Client: The target is a phytanoyl-CoA dioxygenase from a flowering plant: MFVVHIISANKFIQPGISGEAVPHQDNSFLFTDPPSCTGLWLALEDATITNGCLWAIPGSHKYGLKRRFIRDENGVHFNHPSPSYDHKDFVPLEVKAGSLVVIHGDLIHQSFENKSPNSRHALSLNVVDTNGHV

The starting binder is an antibody Fv: VH: QVQLQESGGGLVNLGGSMTLSCVASGFTFNNHYMSWVRQTPEKTLELVAAISGALGTKYYPDTLKGRVTISRDNAKKTLYLQMSSLNFEDTALYYCARLPIPPNDEAYWGQGTTVTVSS VL: DIELTQSPPSLPVSLGDQVSISCRSSQSLLSSYSGNDLHWYLQKPGQSPKLVIYKVSNRASGVPDRFSGSGSGTDFTLKISRVAAEDLGLYFCSQSAKIPPTFGSGTKLEIK

Backbone model:
Amino acid sequence: MFVVHIISANKFIQPGISGEAVPHQDNSFLFTDPPSCTGLWLALEDATITNGCLWAIPGSHKYGLKRRFIRDENGVHFNHPSPSYDHKDFVPLEVKAGSLVVIHGDLIHQSFENKSPNSRHALSLNVVDTNGHV
Amino acid sequence: QVQLQESGGGLVNLGGSMTLSCVASGFTFNNHYMSWVRQTPEKTLELVAAISGALGTKYYPDTLKGRVTISRDNAKKTLYLQMSSLNFEDTALYYCARLPIPPNDEAYWGQGTTVTVSS
Amino acid sequence: DIELTQSPPSLPVSLGDQVSISCRSSQSLLSSYSGNDLHWYLQKPGQSPKLVIYKVSNRASGVPDRFSGSGSGTDFTLKISRVAAEDLGLYFCSQSAKIPPTFGSGTKLEIK
Repeated sequence: MFVVHIISANKFIQPGISGEAVPHQDNSFLFTDPPSCTGLWLALEDATITNGCLWAIPGSHKYGLKRRFIRDENGVHFNHPSPSYDHKDFVPLEVKAGSLVVIHGDLIHQSFENKSPNSRHALSLNVVDTNGHV
Repeated sequence: QVQLQESGGGLVNLGGSMTLSCVASGFTFNNHYMSWVRQTPEKTLELVAAISGALGTKYYPDTLKGRVTISRDNAKKTLYLQMSSLNFEDTALYYCARLPIPPNDEAYWGQGTTVTVSS
Repeated sequence: DIELTQSPPSLPVSLGDQVSISCRSSQSLLSSYSGNDLHWYLQKPGQSPKLVIYKVSNRASGVPDRFSGSGSGTDFTLKISRVAAEDLGLYFCSQSAKIPPTFGSGTKLEIK
């Protein structure tokens, strides 16, 4: 795999230590016009409900981007208030070690703190189309 | 509405074995961490076993490892607990429970099924 | 495992009293994301435990506002501002901050 396309794709690489993340869409933070972010999440160990697996609202990518994280004269902030999400709409994505989860940039997803006594590692990478205009 | 119904308790001889069952309804069973929690005659609550959702990853307290097995049948929405080498300290009321593990801020417990170990 | 110690173990009351139940954790329950995952259950005689308070201070559905919770880190308190007959029973604190979830020793709320 050549690293050159990753660099030329203007990629934001996020090292994959499993952490907490509130419900979000990746296109809110890695916006292009048109939106193009694809998340790659590689489980290095089994990912479960108790050690920080991903959770997603199935099909939520079909309803578009809800807000953007922007910079303007008022600083850095979201352009809309956070949507309200029902916990019951989220499905846990429990996966075996070695699984790759591919995340649409408009998919609503989250993760939780690892509550187990063992470390849980994942490698994540977000890829955007550099032909889009920011 | 969420419901959990345990069964399989009763009188069992010292050193014996038994299997408890819990039928779940009113929620998407395979998306939830599920637990067996027992209440001793002294009213102490303690976790006996737990199991993750779709992967079925199991947890046991060290003091119970080798003697208990938790399993789930997601198609039947049923949680199981197999216990062996039972001793008097296993006498308790056994609950099937969905505990408040994020994102869930709710807890649900069945009615419990009593296990009595006798000589 | 995280040990939860409740006090007092028994709390005789008259109806209408204000009462407090203490729960002390052997380790901090603070989380950078979710805050403190400390919960309170009420078990009435012959019934299963029912959630009263979740995440320290949030009332479960259907729980009256005379119930309140407070605390952080290792020290937590459940208060009942005016005890009613339906509030009598056995109270447990519980933590889900670390696996395995654990339960407090219990506090029996009963009429004098």

Where do they meet?

Consultant: Mostly on target loops. Every structure and binding effect here is computed, not measured. Numbering runs sequentially along each chain, with H: for heavy, L: for light and no prefix for the target. CDR-H2 hydrogen-bonds to Glu94, CDR-H1 lies against Ile49, Thr50 and Pro92, CDR-H3 covers Phe112, and the light chain reaches Glu20, Glu113 and Lys115.

Client: Round one makes H:Asn31→Ile, L:Ser96→Tyr and L:Ala97→Ser. What happens?

Consultant: H:Asn31 rests on Pro92, while both CDR-L3 residues graze Lys115. The variant is predicted to bind much more weakly. It has no reliable docked position, so any reason is a guess, but tyrosine may be too bulky beside Lys115.

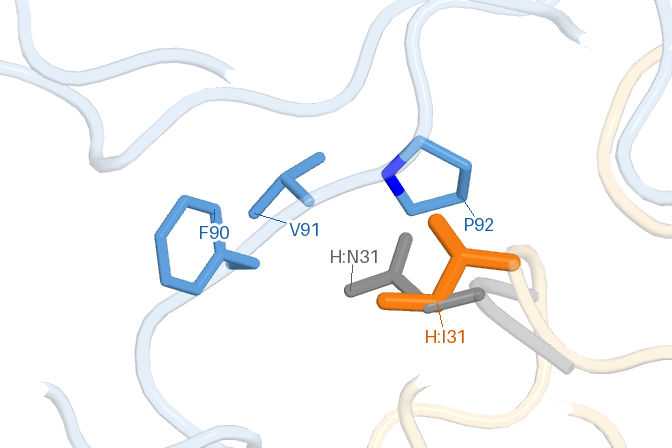
H:Asn31→Ile overlaid on the starting pose near Val91 and Pro92, with the old side chain gray, the new orange and the target blue. In every panel, a dashed line is a polar contact in that particular model; the text counts only contacts that most of the models share.

Client: What about H:Ala54→Arg, H:Leu55→Ala and H:Pro103→Phe?

Consultant: The backbones of H:Ala54 and H:Leu55 bond to Glu94, and the leucine lies along Glu94, Val95 and Lys96. H:Pro103 contacts Trp55, His87 and Phe112. I expect a far weaker binder, and no convincing complex forms. Alanine plausibly gives up the leucine's packing, though either companion could contribute.

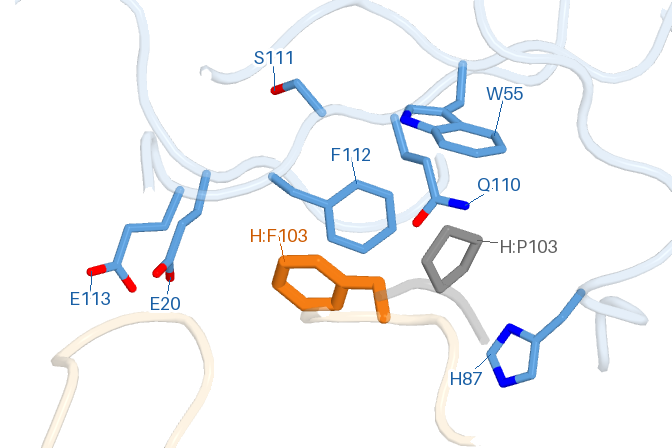
H:Pro103→Phe overlaid on the starting pose near Trp55, His87 and Phe112.

Client: And H:Gly53→Lys with H:Asp105→Thr?

Consultant: H:Gly53 makes a backbone hydrogen bond to Glu94, and H:Asp105 brushes His87. Predicted binding is much weaker, with no dependable pose. Glycine permits tight turns and close approaches, which a side chain here may hinder.

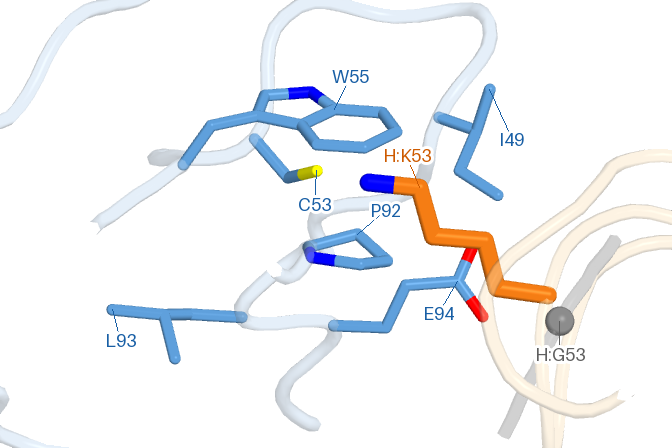
H:Gly53→Lys overlaid on the starting pose near Ile49, Pro92 and Glu94.

Client: Round four has H:Gly53→Thr, L:Ser31→Arg and L:Tyr33→Leu.

Consultant: Besides the glycine's bond to Glu94, this involves L:Ser31, which bonds to Glu20 and Glu113, and L:Tyr33, which covers Glu20, Val22 and Phe112 and bonds to Glu20 through its backbone. The combination is expected to be a much weaker binder, and its placement is uncertain. Losing the glycine or the broad aromatic ring could explain that.

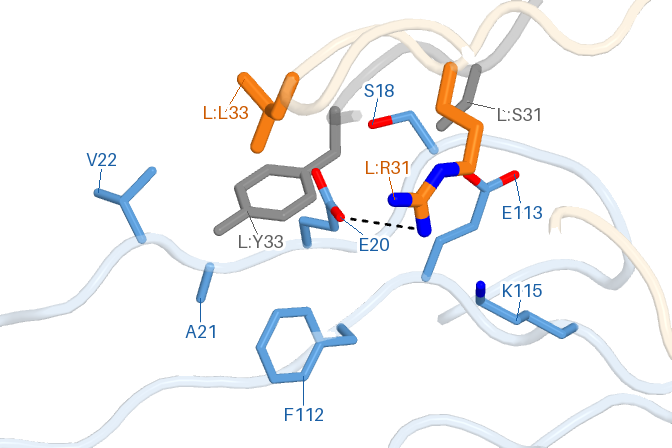
L:Tyr33→Leu and L:Ser31→Arg near Glu20, Val22, Phe112 and Glu113.

Client: How do H:Tyr33→Trp, H:Leu55→Asp and L:Ile99→Val fare?

Consultant: H:Tyr33 sits on Ile49 and Thr50, and H:Leu55 on Glu94 through Lys96. L:Ile99 contacts Thr50, Lys115 and Ser116, with a backbone bond to Lys115. This Fv is predicted to bind far more weakly and finds no settled position. Aspartate may be a poor substitute because it removes nonpolar surface and puts negative charge near Glu94.

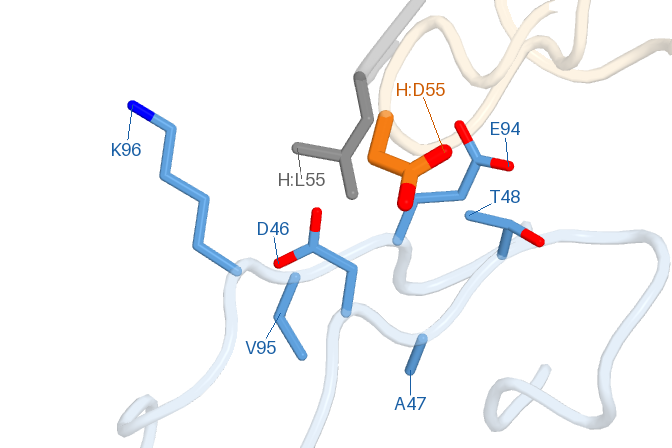
H:Leu55→Asp overlaid on the starting pose near Asp46, Glu94, Val95 and Lys96.

Client: Next come H:Ile101→Leu and L:Asp37→Asn.

Consultant: H:Ile101 only skims Ile49, while L:Asp37 forms a salt bridge with Lys115. The pair is predicted to bind more tightly and becomes the baseline. H:Leu101 packs against Ile49 and Lys115, L:Asn37 keeps only slight contact with Lys115, and H:Ser52 gains contact with Thr48. Leucine branches farther from the backbone, and its better reach may outweigh the lost salt bridge, but neither mutation is tested alone.

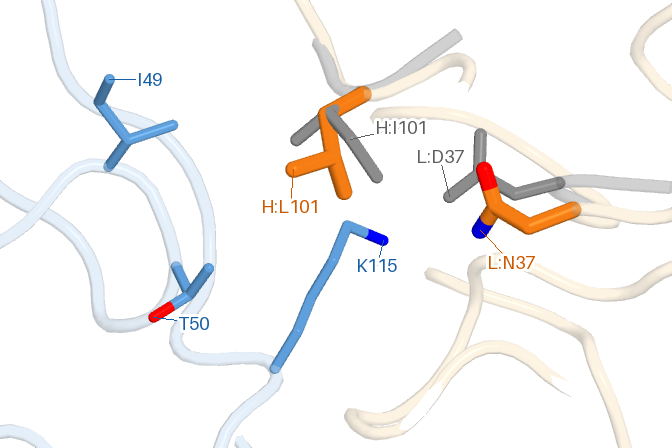
H:Ile101→Leu and L:Asp37→Asn near Ile49, Thr50 and Lys115.

Client: On that baseline, what of H:Tyr33→Ile, H:Leu55→Arg and H:Glu106→Arg?

Consultant: The tyrosine rests on Thr50, the leucine contacts Asp46 and Glu94 through Lys96, and H:Glu106 lightly touches Lys88. A much weaker binder is expected, with no trustworthy pose. The arginines could meet repulsion from Lys96 and Lys88, and two packing side chains are gone.

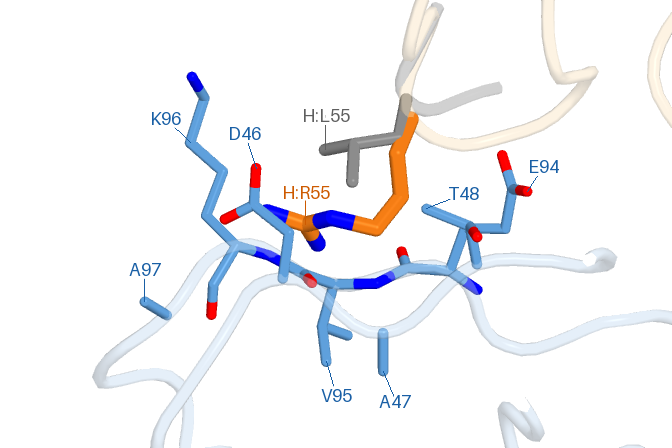
H:Leu55→Arg overlaid on the baseline pose near Asp46, Glu94 and Lys96.

Client: Round eight pairs H:Asn31→Arg with H:Thr57→Tyr.

Consultant: These residues lie against Pro92 and Thr48 respectively. The variant is predicted to bind much more weakly, and its docking is unresolved. Both replacements are considerably larger, so crowding is possible at either spot.

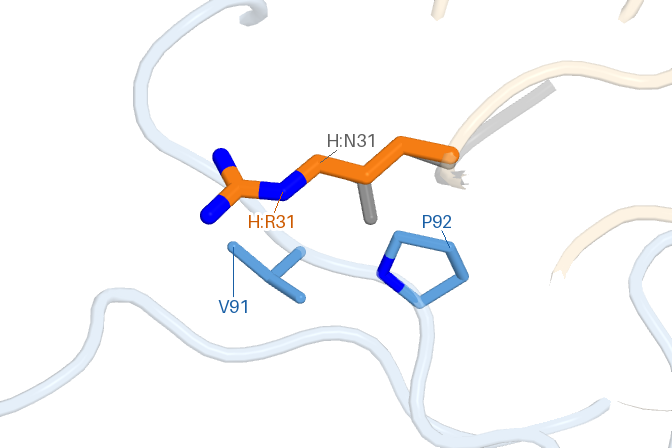
H:Asn31→Arg near Val91 and Pro92.

Client: What follows from H:Pro102→Phe, L:Ser31→Tyr and L:Ser34→Asn?

Consultant: H:Pro102 contacts Phe112 and Lys115, L:Ser31 bonds to Glu20 and Glu113, and L:Ser34 grazes Glu20. Predicted binding is essentially unchanged, so the baseline stays. H:Phe102 touches only Phe112, L:Tyr31 has no lasting contact, L:Asn34 brushes both glutamates, and H:Ser52 leaves Thr48. The contacts don't explain why these losses cost so little, though they suggest L:Ser31's bonds are dispensable.

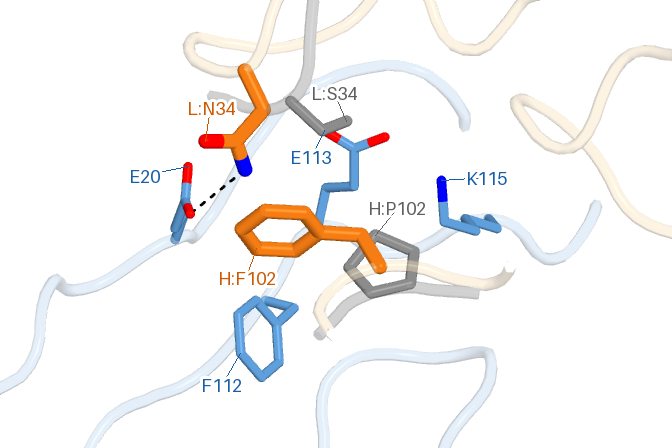
H:Pro102→Phe and L:Ser34→Asn near Glu20, Phe112, Glu113 and Lys115.

Client: And H:Asn31→Gln, L:Ser31→Asn and L:Lys98→Val?

Consultant: The first sits on Pro92, the second bonds to Glu20 and Glu113, and the third now just skims Gly16 and Lys115. I expect a far weaker binder. No credible complex emerges, and the old contacts offer no clear cause. Removing a positive charge near the glutamates is one possibility.

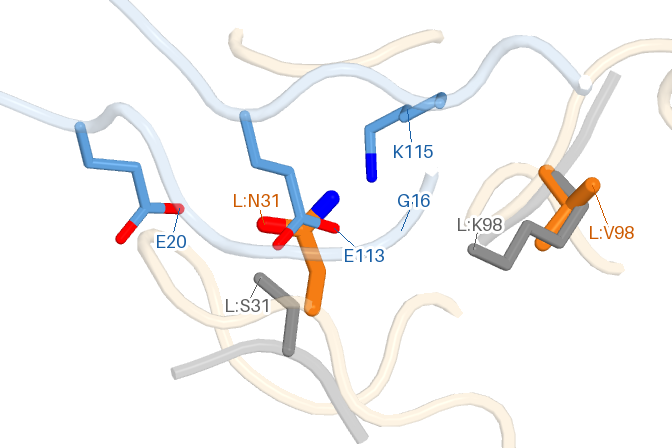
L:Ser31→Asn and L:Lys98→Val overlaid on the baseline pose near Gly16, Glu20, Glu113 and Lys115.

Client: Round eleven makes H:Tyr33→Asp and L:Ser32→Asn.

Consultant: H:Tyr33 lies on Thr50, while L:Ser32 is in marginal contact with Ser18, Glu20 and Glu113. Much weaker binding is predicted, without a reliable pose. Tryptophan, isoleucine and aspartate at H:33 all appear in such variants, so tyrosine's particular shape may matter, although other mutations always accompany them.

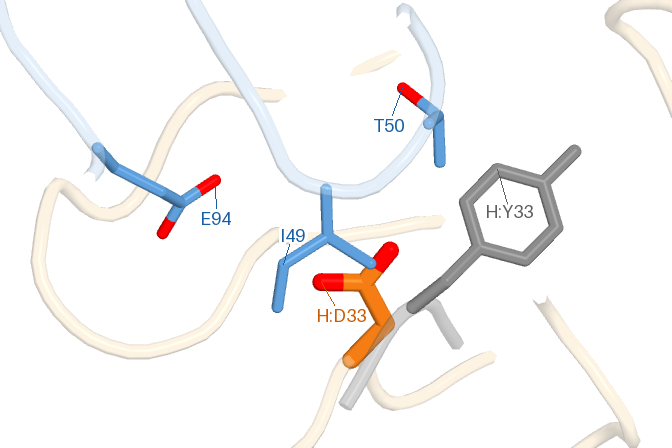
H:Tyr33→Asp near Ile49, Thr50 and Glu94.

Client: How about H:Asn31→His, H:Ala54→Lys and H:Pro102→Tyr?

Consultant: The asparagine contacts Pro92, the alanine's backbone bonds to Glu94, and the proline sits against Phe112 and Lys115. This variant is expected to be a stronger binder and takes over as the baseline.

H:Tyr102 keeps the proline's contacts, adds Ile49, and hydrogen-bonds to the backbones of Ile49, Gly52 and Glu113. H:His31 covers Val91 as well as Pro92, and H:Lys54 keeps the Glu94 bond. Elsewhere, H:Leu101 gains Thr50, L:Ser32 bonds to Glu20 and L:Tyr33 to Gln110, while H:Pro103 loses Trp55. Phenylalanine at H:102 makes no such backbone bonds, so the hydroxyl is a likely contributor, though the three mutations share the credit.

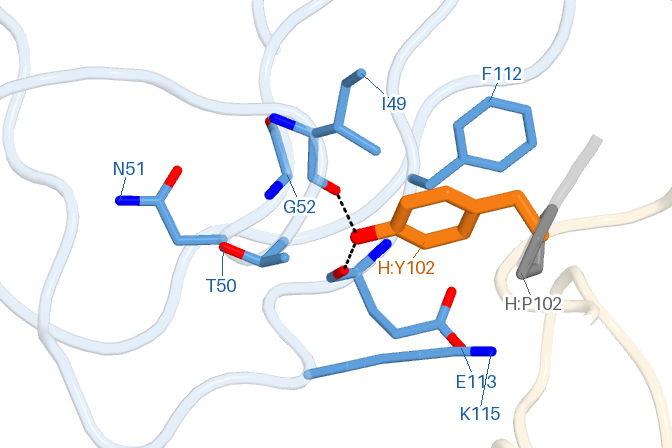
H:Pro102→Tyr near Ile49, Gly52, Phe112, Glu113 and Lys115.

Client: Then H:Ser52→Gly with H:Gly53→Val?

Consultant: Both residues bond to Glu94, and the serine also touches Thr48. The result is predicted to bind far more weakly. H:Gly52 has no lasting contact, although H:Val53 keeps the backbone bond and reaches Ile49, and H:Lys54 packs against Glu94. Hydrogen bonds vanish between H:Tyr102 and Ile49, L:Ser32 and Glu20, and L:Tyr33 and Gln110. Losing the serine's hydroxyl and filling the glycine's space may shift the whole Fv.

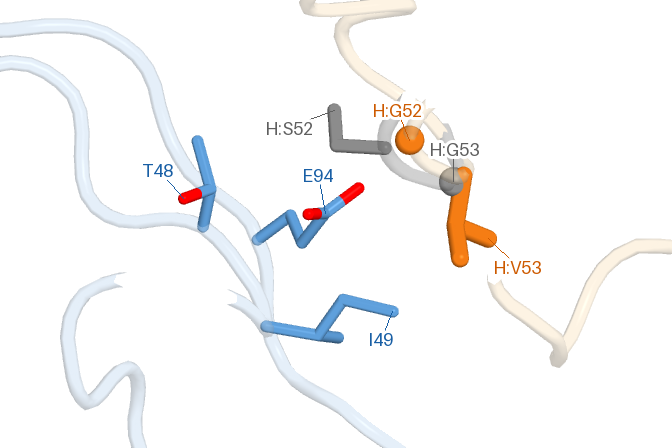
H:Gly53→Val and H:Ser52→Gly near Thr48, Ile49 and Glu94.

Client: Round fourteen brings H:Pro103→Leu, L:Ser31→Arg and L:Ser32→Thr.

Consultant: In this baseline, the proline touches Phe112, L:Ser31 bonds to Glu113 and L:Ser32 to Glu20. Tighter binding is predicted, and all three carry forward. H:Leu103 spans His87 and Phe112, L:Arg31 lies against Glu113, and L:Thr32 both bonds to and packs against Glu20. L:Ser34 gains a bond to Lys115, and H:Tyr102 trades packing on Ile49 for Glu113. The added nonpolar contact probably helps. L:Arg31 also appears in round four, so that loss may stem from its companions.

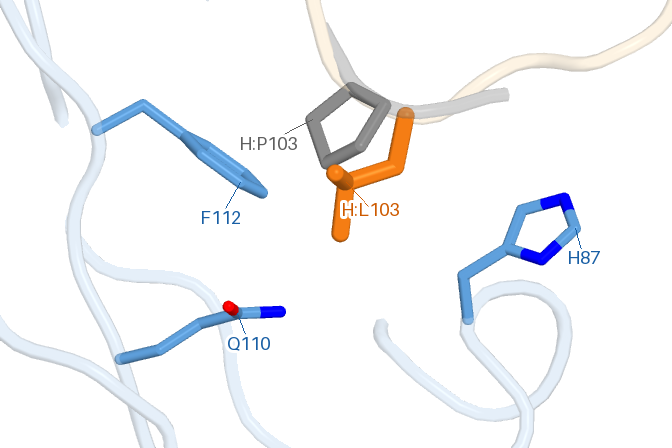
H:Pro103→Leu near His87, Gln110 and Phe112.

Client: What about H:Lys54→Ile, H:Leu101→Pro and L:Ala97→Ser?

Consultant: H:Lys54 bonds to Glu94 through its backbone. H:Leu101 contacts Ile49, Thr50 and Lys115, with a backbone bond to that lysine, which L:Ala97 grazes. The variant is expected to be a much weaker binder, so the baseline stands.

The backbone bonds survive, H:Ile54 reaches Pro92, and L:Ser97 still grazes Lys115. L:Arg31 even gains a salt bridge to Glu113 and a bond to Asn114's backbone. But H:Pro101 no longer packs against Lys115, H:Leu103 leaves Phe112, H:Ser52 leaves Thr48, and L:Thr32 loses its Glu20 bond. Proline may reshape CDR-H3, costing more than the new polar contacts return.

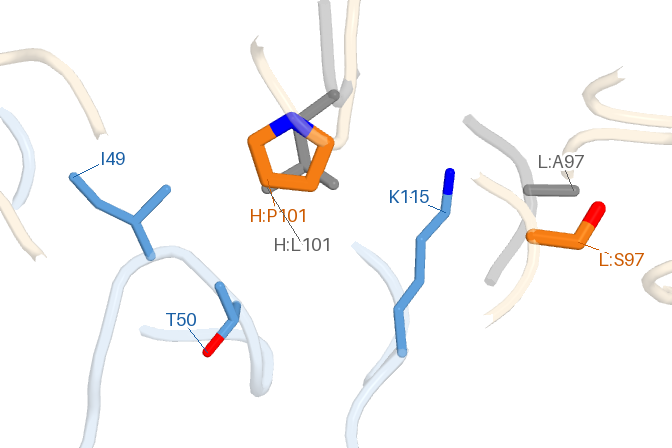
H:Leu101→Pro and L:Ala97→Ser near Ile49, Thr50 and Lys115.

Client: Which design is best overall?

Consultant: The one from round fourteen: VH: QVQLQESGGGLVNLGGSMTLSCVASGFTFNHHYMSWVRQTPEKTLELVAAISGKLGTKYYPDTLKGRVTISRDNAKKTLYLQMSSLNFEDTALYYCARLPLYLNDEAYWGQGTTVTVSS VL: DIELTQSPPSLPVSLGDQVSISCRSSQSLLRTYSGNNLHWYLQKPGQSPKLVIYKVSNRASGVPDRFSGSGSGTDFTLKISRVAAEDLGLYFCSQSAKIPPTFGSGTKLEIK

Its new residues are H:His31, H:Lys54, H:Leu101, H:Tyr102, H:Leu103, L:Arg31, L:Thr32 and L:Asn37. It is predicted to bind much more tightly than the start, with moderate confidence in the modelled interface.

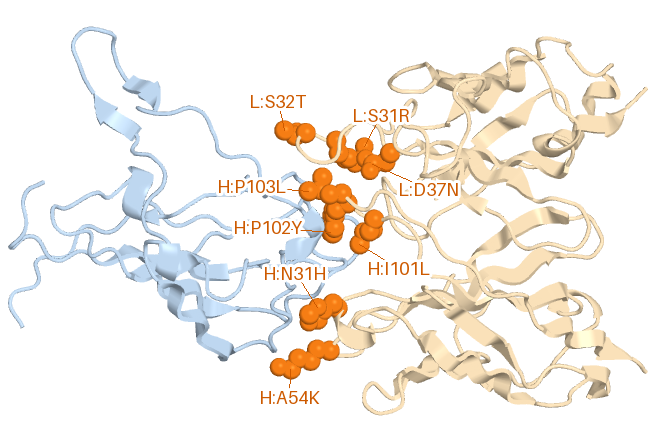
The final complex, with the target pale blue, the binder pale orange and side chains that differ from the start as orange spheres.

Client: So what does this target want from a binder?

Consultant: The predictions favor a CDR-H3 that combines packing with hydrogen bonds: leucine at H:101 against Ile49, Thr50 and Lys115, tyrosine at H:102 bonding to the target's backbone, and leucine at H:103 over His87 and Phe112. Around Glu94 they favor a small hydroxyl at H:52, glycine at H:53 and nonpolar leucine at H:55. Rings suit CDR-H1, with H:His31 on Val91 and Pro92 and H:Tyr33 on Thr50.

In the light chain, L:Tyr33 covers Val22 and Phe112, polar L:Arg31 and L:Thr32 meet Glu113 and Glu20, and L:Ile99 and neutral L:Asn37 hold Lys115.

The predictions argue against replacing H:Gly53, H:Leu55 or H:Tyr33, putting proline at H:101, or giving up packing for a salt bridge. Since the mutations always come in groups, each single-position preference remains an inference.